# Substitutions in a minibinder against a Caulobacteraceae phosphatase-domain protein

The target is a tyrosine specific protein phosphatases domain-containing protein from Caulobacteraceae.

Target sequence: MLIRNLLTAACAAAVLAAPAVQARTAPAQVTDASVVLKDGSYKVSWKTSRPGAPVDLYVAGSPSAPLKAMRKLADNDTDGVASVTAAQAGAARPYFYVVADGAKTGLRTATRVVPLEGAANFRDLGGYAAAGGKHVRWGQVFRSNGLSTLTDADYKTVGDLDVRLVCDLRTDQERKTQPTVWRGGKAVPVFLNSPKAGLDMDMRALFGNGPPTPQAVRANFIGFYKMMPDVYAGEYKAMFEKLVAGDAPMLVHCSAGKDRTGVASALILTALGVPRASVSADYAMSETLLDTESARRAMAAGAKSDDPNMAMFAKLPPEITRVLMRTEPAYVEAALEAIEQKYGSVEAYLDKVLGVDAKDLATLRARYLE

Starting binder sequence: SREYLKREASLLSDESKDDLNFLISVALGKTLDDGDFKGFTEDELDDVAIMIDALQNKKSKKKFFSAFKDFVFQLF

Predicted structure:
Amino acid sequence: MLIRNLLTAACAAAVLAAPAVQARTAPAQVTDASVVLKDGSYKVSWKTSRPGAPVDLYVAGSPSAPLKAMRKLADNDTDGVASVTAAQAGAARPYFYVVADGAKTGLRTATRVVPLEGAANFRDLGGYAAAGGKHVRWGQVFRSNGLSTLTDADYKTVGDLDVRLVCDLRTDQERKTQPTVWRGGKAVPVFLNSPKAGLDMDMRALFGNGPPTPQAVRANFIGFYKMMPDVYAGEYKAMFEKLVAGDAPMLVHCSAGKDRTGVASALILTALGVPRASVSADYAMSETLLDTESARRAMAAGAKSDDPNMAMFAKLPPEITRVLMRTEPAYVEAALEAIEQKYGSVEAYLDKVLGVDAKDLATLRARYLE
Amino acid sequence: SREYLKREASLLSDESKDDLNFLISVALGKTLDDGDFKGFTEDELDDVAIMIDALQNKKSKKKFFSAFKDFVFQLF
Repeated sequence: MLIRNLLTAACAAAVLAAPAVQARTAPAQVTDASVVLKDGSYKVSWKTSRPGAPVDLYVAGSPSAPLKAMRKLADNDTDGVASVTAAQAGAARPYFYVVADGAKTGLRTATRVVPLEGAANFRDLGGYAAAGGKHVRWGQVFRSNGLSTLTDADYKTVGDLDVRLVCDLRTDQERKTQPTVWRGGKAVPVFLNSPKAGLDMDMRALFGNGPPTPQAVRANFIGFYKMMPDVYAGEYKAMFEKLVAGDAPMLVHCSAGKDRTGVASALILTALGVPRASVSADYAMSETLLDTESARRAMAAGAKSDDPNMAMFAKLPPEITRVLMRTEPAYVEAALEAIEQKYGSVEAYLDKVLGVDAKDLATLRARYLE
Repeated sequence: SREYLKREASLLSDESKDDLNFLISVALGKTLDDGDFKGFTEDELDDVAIMIDALQNKKSKKKFFSAFKDFVFQLF
């Protein structure tokens, strides 16, 4: 009896040692990374799966630079934040890489907003968590408002992005009145201009019968969003054909860069497997990036105009025009919901309407995820 | 004056009367009762005069609504 108890105790001790060894060897992972430019310095921030885990910080001027081509900025940083001057970054648009000690992979990050003097709402679609535990590549797909007023400084900044293709979702009339005259960079990008003469939005359908209310105009504007996937299917099909072909970096834009471009961007991010919440959040970012001051300046310029028609239009009630200027998540959600109701899923719409089949979807994910 | 604008509005085609009612409702937030401009301010009557002038013929109406659509499209 005593001998059997001693053998049982020895077996129990061996079992307890195994779990501790496994726990010791698991490396931390970088789970989140971001950067903002403030006062001439890049503030890089990250989170790790174990708080306070040491990371290394790297920088390059290219979004796809391999680690051996990157420059190390910090070793074993535990603070979850680092400040990097423009001189230390050593590139016009730096791309950072944050990797925890012992981990095989880290996360890349860059400033999302590209600030310009003559355009707004200009940003990179990179960095979002996506299909297969991957992230959207930085520096591949950009979105913005119209480009007709870019300054020489802006063309230098955009030239550093190496934009190869501009997907212009505007009508022929919009391009005629506010033409893009590309003046910068080593090479002129290829322009993919929407061939549609114009969606003739019915002003009566938008504003309704009788005095408009914000609620009624909002409902009608949501109705417009529900139609956009079918109305702009040709334009979105052409854009996706170029993306599948690898024609990047690509810039997609319309006039404000919020509605036609917002649905285009939502379709791209959804195709890459970005969760709906992140897709809607990217759409909503246009509200803060489109300075409402620009819309107020347009209204004020109309009021000053010698053209009596423009002076009258500037008197439209601000509570009504505000509905049209906002990027409520409900607007883009209405477009995506209408797709789901009509086609069963966004993937089915991409295949049946845009010609982006399962093979093309895999190609997109291979090209634009990392 | 209100009486002058009422007379001028009454001379519009039925289609242009509907267009006038639409413009008054959108721009001024008002409903027009039988061409009666009671309760309109002087600034509102000036706007109504601009609307009626634009609705006088097919060419001026087309130009006006094209400009209106372009202005609204700048908002989105």

All structures and binding outcomes described here are computed predictions, and none has been measured experimentally.

(1) With Phe22Ile and Phe73Ile, the binder is predicted to bind far less avidly than the starting design, which serves as the template. In the template, Phe22 on helix 2 lies against target Met203, Arg204 and Phe207, while Phe73 on helix 4 meets target Met201. The variant cannot be placed reliably on the target. Isoleucine may cover these surfaces less well than an aromatic ring, but the effects of the two substitutions cannot be separated, and neither is kept.

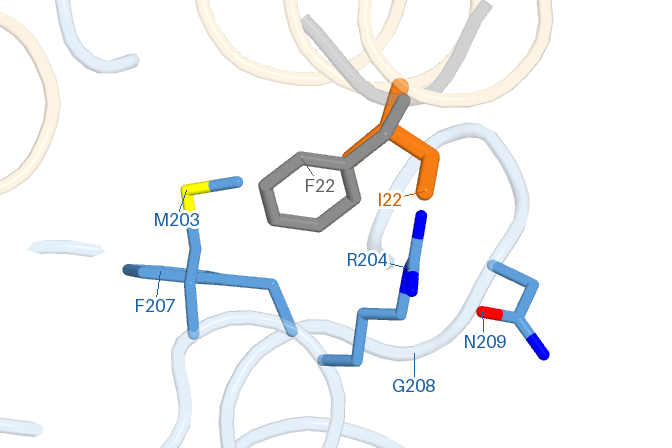
Phe22Ile near target Met203, Arg204 and Phe207, with the old side chain in gray, the new one in orange and target residues in blue. In every panel, a dashed line is a polar contact in that particular model; the discussion ignores those that don't recur across predictions.

(2) With the template as the baseline, Phe64Lys sharply lowers predicted affinity and is discarded. Binder Phe64, on helix 4, rests against target Asn309, Met312 and Phe313. No dependable complex emerges for the variant, plausibly because lysine removes the ring and brings a charge to a largely nonpolar patch.

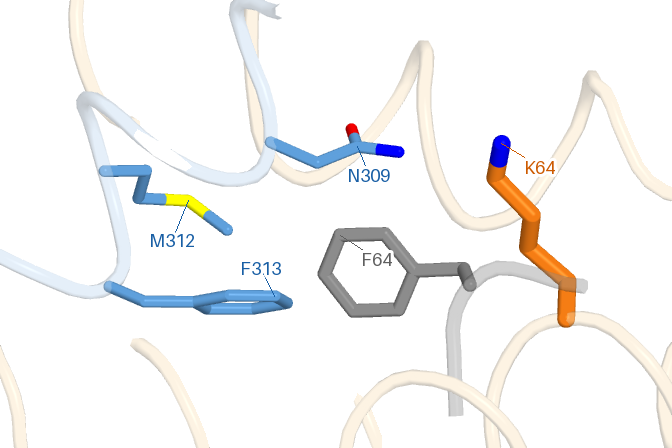
Phe64Lys, superimposed on the template's pose, with target Asn309, Met312 and Phe313.

(3) Bearing Phe22Ile and Phe76His, the binder is expected to bind much less strongly, so the template stands. Phe76, the binder's last residue, sits among the hydrophobic side chains of target Met201, Phe221 and Leu324. The more polar histidine may suit them poorly. However, the variant's binding mode is uncertain, and the loss of the ring at position 22 could also account for the result.

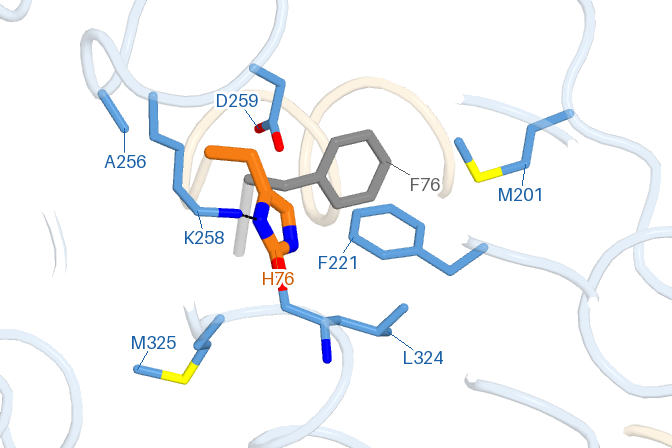
Phe76His and its target surroundings, including Met201, Phe221 and Leu324.

(4) With Ser25Asn, the binder is predicted to bind more avidly, and this variant becomes the template. On helix 2, serine and asparagine both lie against Gly210 and Pro211 in a target loop. Elsewhere, binder Lys69 gains a contact with target Met203. The larger amide side chain may fit the loop better or subtly shift the binder, although the unchanged partners at position 25 leave the cause open.

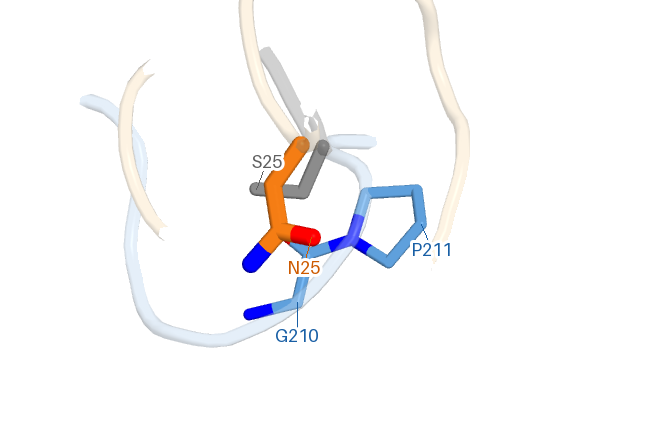
Ser25Asn beside target Gly210 and Pro211.

(5) Relative to the new template, Gly29Ala with Lys69Arg greatly lowers computed affinity, and both are dropped. Gly29, in a binder loop, only grazes target Pro211, and Lys69 on helix 4 leans on target Met203. The variant has no trustworthy placement. Alanine might restrict a turn that needs glycine's flexibility, or arginine's bulkier tip might fit poorly, but neither substitution is tested alone.

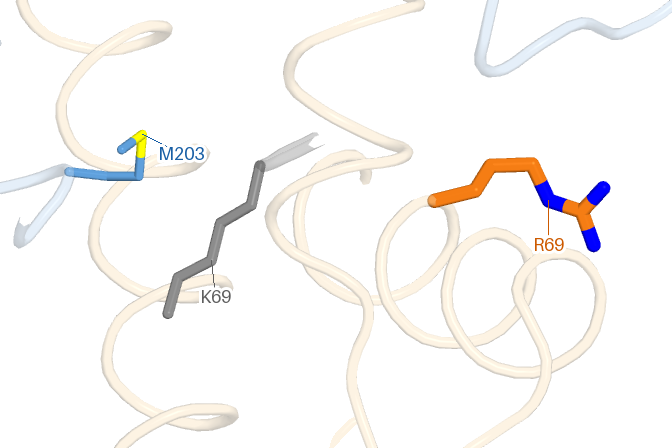
Lys69Arg, overlaid on the template's pose, with target Met203.

(6) Bearing Asp36Glu, the binder has essentially unchanged predicted binding strength. Neither side chain makes a lasting target contact from this loop position, so lengthening it while preserving its negative charge presumably matters little. The template retains Asp36.

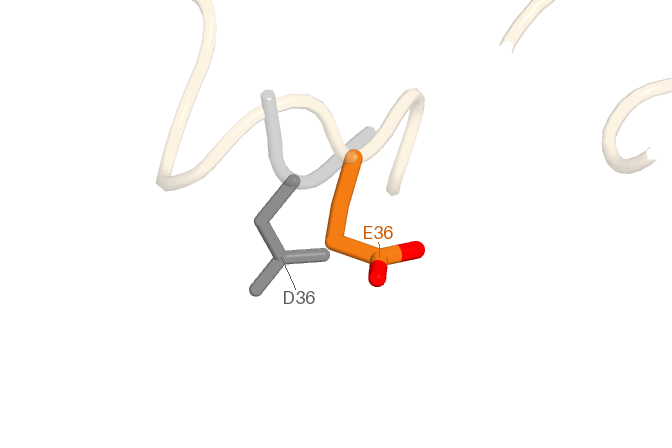
Asp36Glu, with no target residue near enough to be drawn.

(7) With Phe22Leu, the binder is modelled as binding far less avidly, and Phe22 is retained. Leucine still reaches target Arg204 but loses Met203 and Phe207, and binder Phe68 also parts from target Phe207. This single substitution shows that hydrophobic character alone does not suffice at position 22. The broad, flat ring probably completes a cluster that joins helices 2 and 4 of the binder to the target.

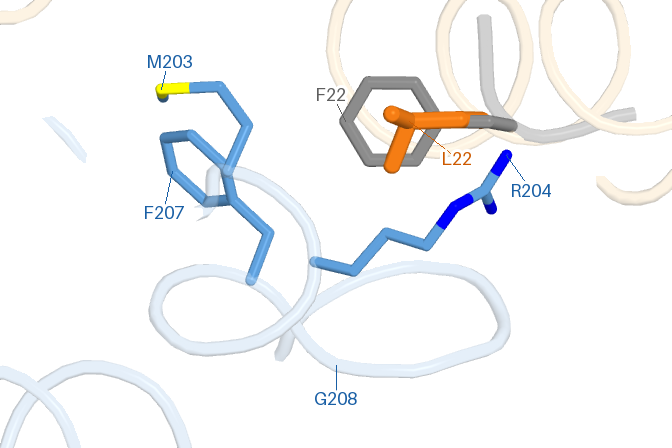
Phe22Leu with target Met203, Arg204, Phe207 and Gly208.

(8) Against the template, Ala27Val with Ala67Glu raises predicted affinity, and both are carried forward. On helix 2, Ala27 only brushes target Lys315 and Leu316, whereas valine settles against target Met312. On helix 4, Ala67 touches target Phe313, whereas glutamate hydrogen-bonds to target Asn309. The gain may come from valine's added nonpolar surface, from the pairing of a carboxylate with asparagine, or from both.

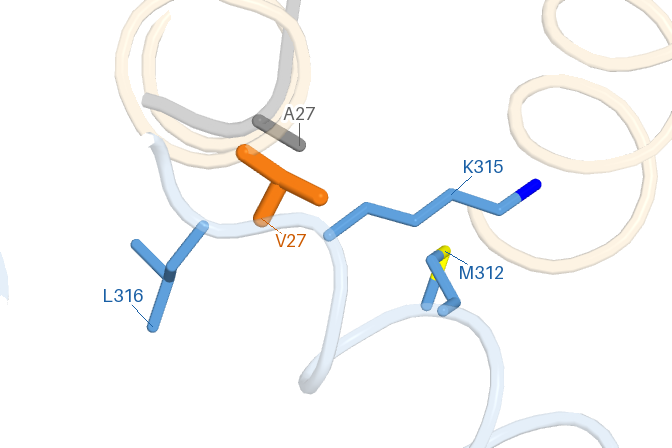
Ala27Val near target Met312, Lys315 and Leu316.

(9) Bearing Val27Ile and Asp47Tyr, the binder is expected to bind about as strongly as the updated template, and neither is adopted. Ile27 keeps target Met312 and adds Phe313. On helix 3, Tyr47 still meets target Met312 and Lys315 but lacks aspartate's salt bridge to that lysine. Binder Phe68 also gains target Leu316, and binder Lys69 hydrogen-bonds to the backbone of target Leu199. The new contacts may offset the lost charge pair, or each substitution may simply matter little.

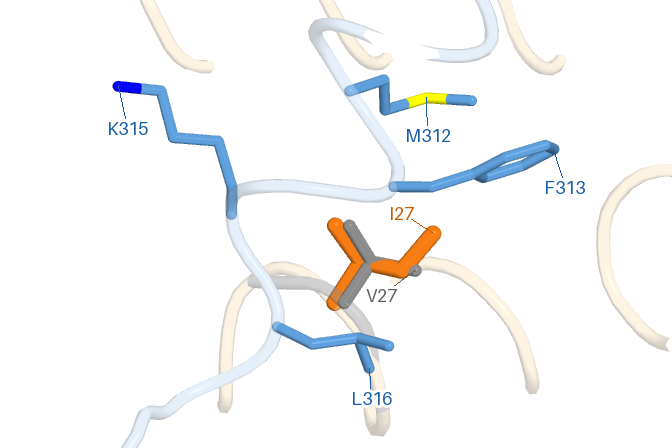
Val27Ile with target Met312, Phe313, Lys315 and Leu316.

(10) With Phe22Asp and Gly29Met, the binder is predicted to bind much less avidly, and the template is unchanged. No reliable bound arrangement is found. A short, charged aspartate is probably a poor replacement for the ring against target Met203 and Phe207, in keeping with the other variants at position 22. Methionine in the binder loop near target Pro211 may also contribute.

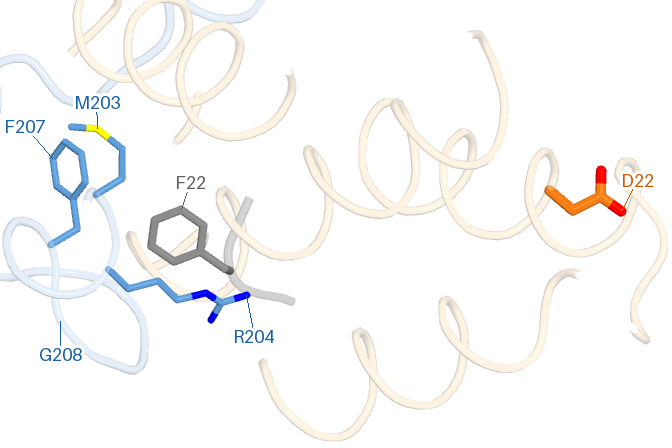
Phe22Asp, placed on the template's pose, with target Met203, Arg204, Phe207 and Gly208.

(11) Compared with the template, Phe73Arg leaves computed affinity near baseline and is not kept. In this template, binder Phe73 contacts target Glu174, Leu199, Met201 and Arg260. Arginine stays against Glu174 and hydrogen-bonds to the Leu199 backbone, but gives up Met201 and brings its positive charge close to that of Arg260. Binder Phe76 also loses target Phe224. Gains and losses plausibly balance on this mixed polar and nonpolar surface.

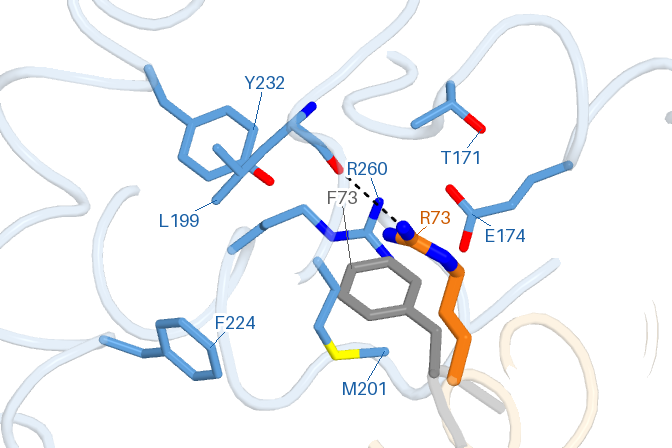
Phe73Arg among target residues including Glu174, Leu199, Met201 and Arg260.

(12) Bearing Gly39Thr, the binder shows about the same modelled binding strength, so glycine stays. This loop position has no persistent contact with the target before or after. Binder Phe73 trades target Glu174 and Arg260 for Met203, with no evident net effect.

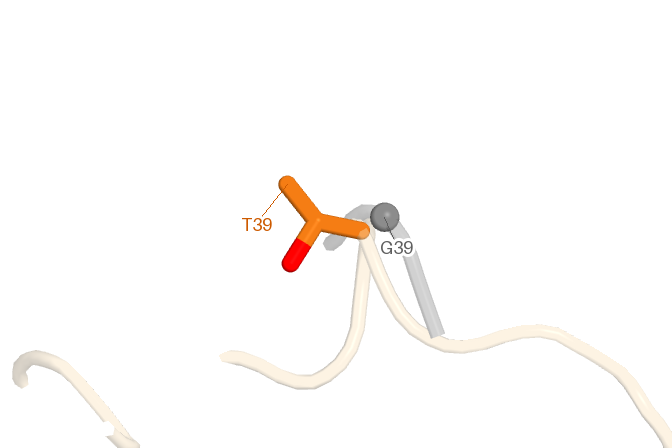
Gly39Thr, with no target residue within drawing distance.

(13) With Leu75Phe, the binder is predicted to bind much as before, and the template keeps leucine. From helix 4, both side chains nestle against target Met299, Thr321, Leu324 and Met325. The variant adds a backbone hydrogen bond from position 75 to target Lys258, while binder Phe76 loses target Phe224. The site appears to accept either large hydrophobic residue.

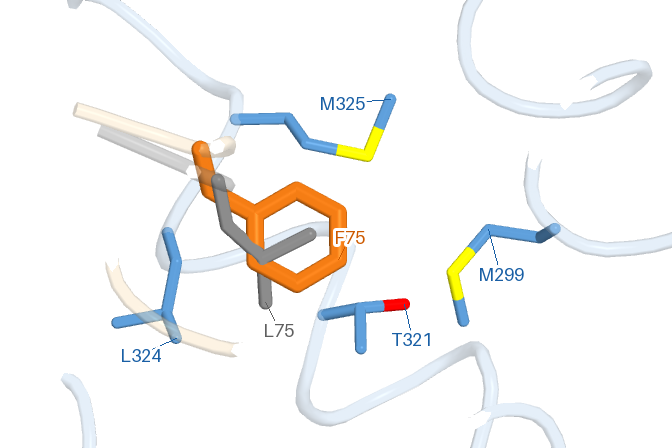
Leu75Phe against target Met299, Thr321, Leu324 and Met325.

The best design overall is variant 8, which carries Ser25Asn, Ala27Val and Ala67Glu. It is predicted to bind far better than the starting design, and its interface is modelled with confidence.

Final binder sequence: SREYLKREASLLSDESKDDLNFLINVVLGKTLDDGDFKGFTEDELDDVAIMIDALQNKKSKKKFFSEFKDFVFQLF

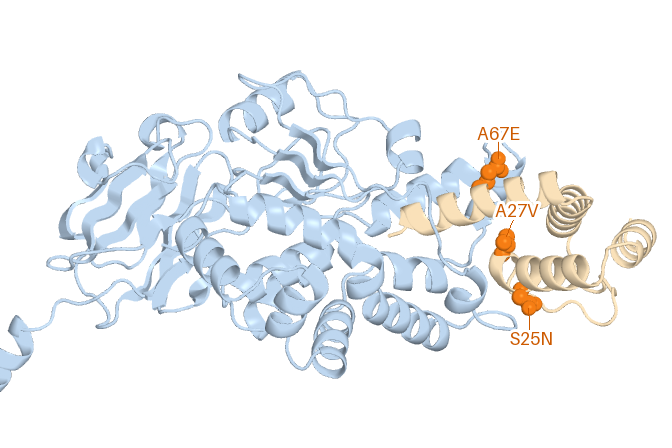
The whole final complex, with the target in pale blue, the binder in pale orange and the side chains that differ from the start as orange spheres.

The predictions favor a binder that presents a broad aromatic and aliphatic face to this target. Binder Phe22, Val26, Phe68 and Val72 gather around target Phe207, and Phe64 and Phe71 meet target Phe313. Binder Ile50 and Met51 cover target Met312, while Leu75 and Phe76 occupy the region around target Leu324. The clearest preferences are for phenylalanine over leucine at position 22 and over lysine at position 64.

Asparagine is favored at binder position 25, as is valine at 27 together with glutamate at 67. Binder Asp19 and Asp47 form salt bridges with target Arg204 and Lys315 respectively, although no variant isolates their value. Position 73 tolerates arginine and position 75 phenylalanine, while the substitutions tried at loop positions 36 and 39 offer no gain.

The predictions argue chiefly against removing the ring at position 22 or putting a positive charge at 64. Replacing Gly29, Lys69 or Phe76, or placing isoleucine at 73, also warrants caution, though these substitutions are seen only in combination with others.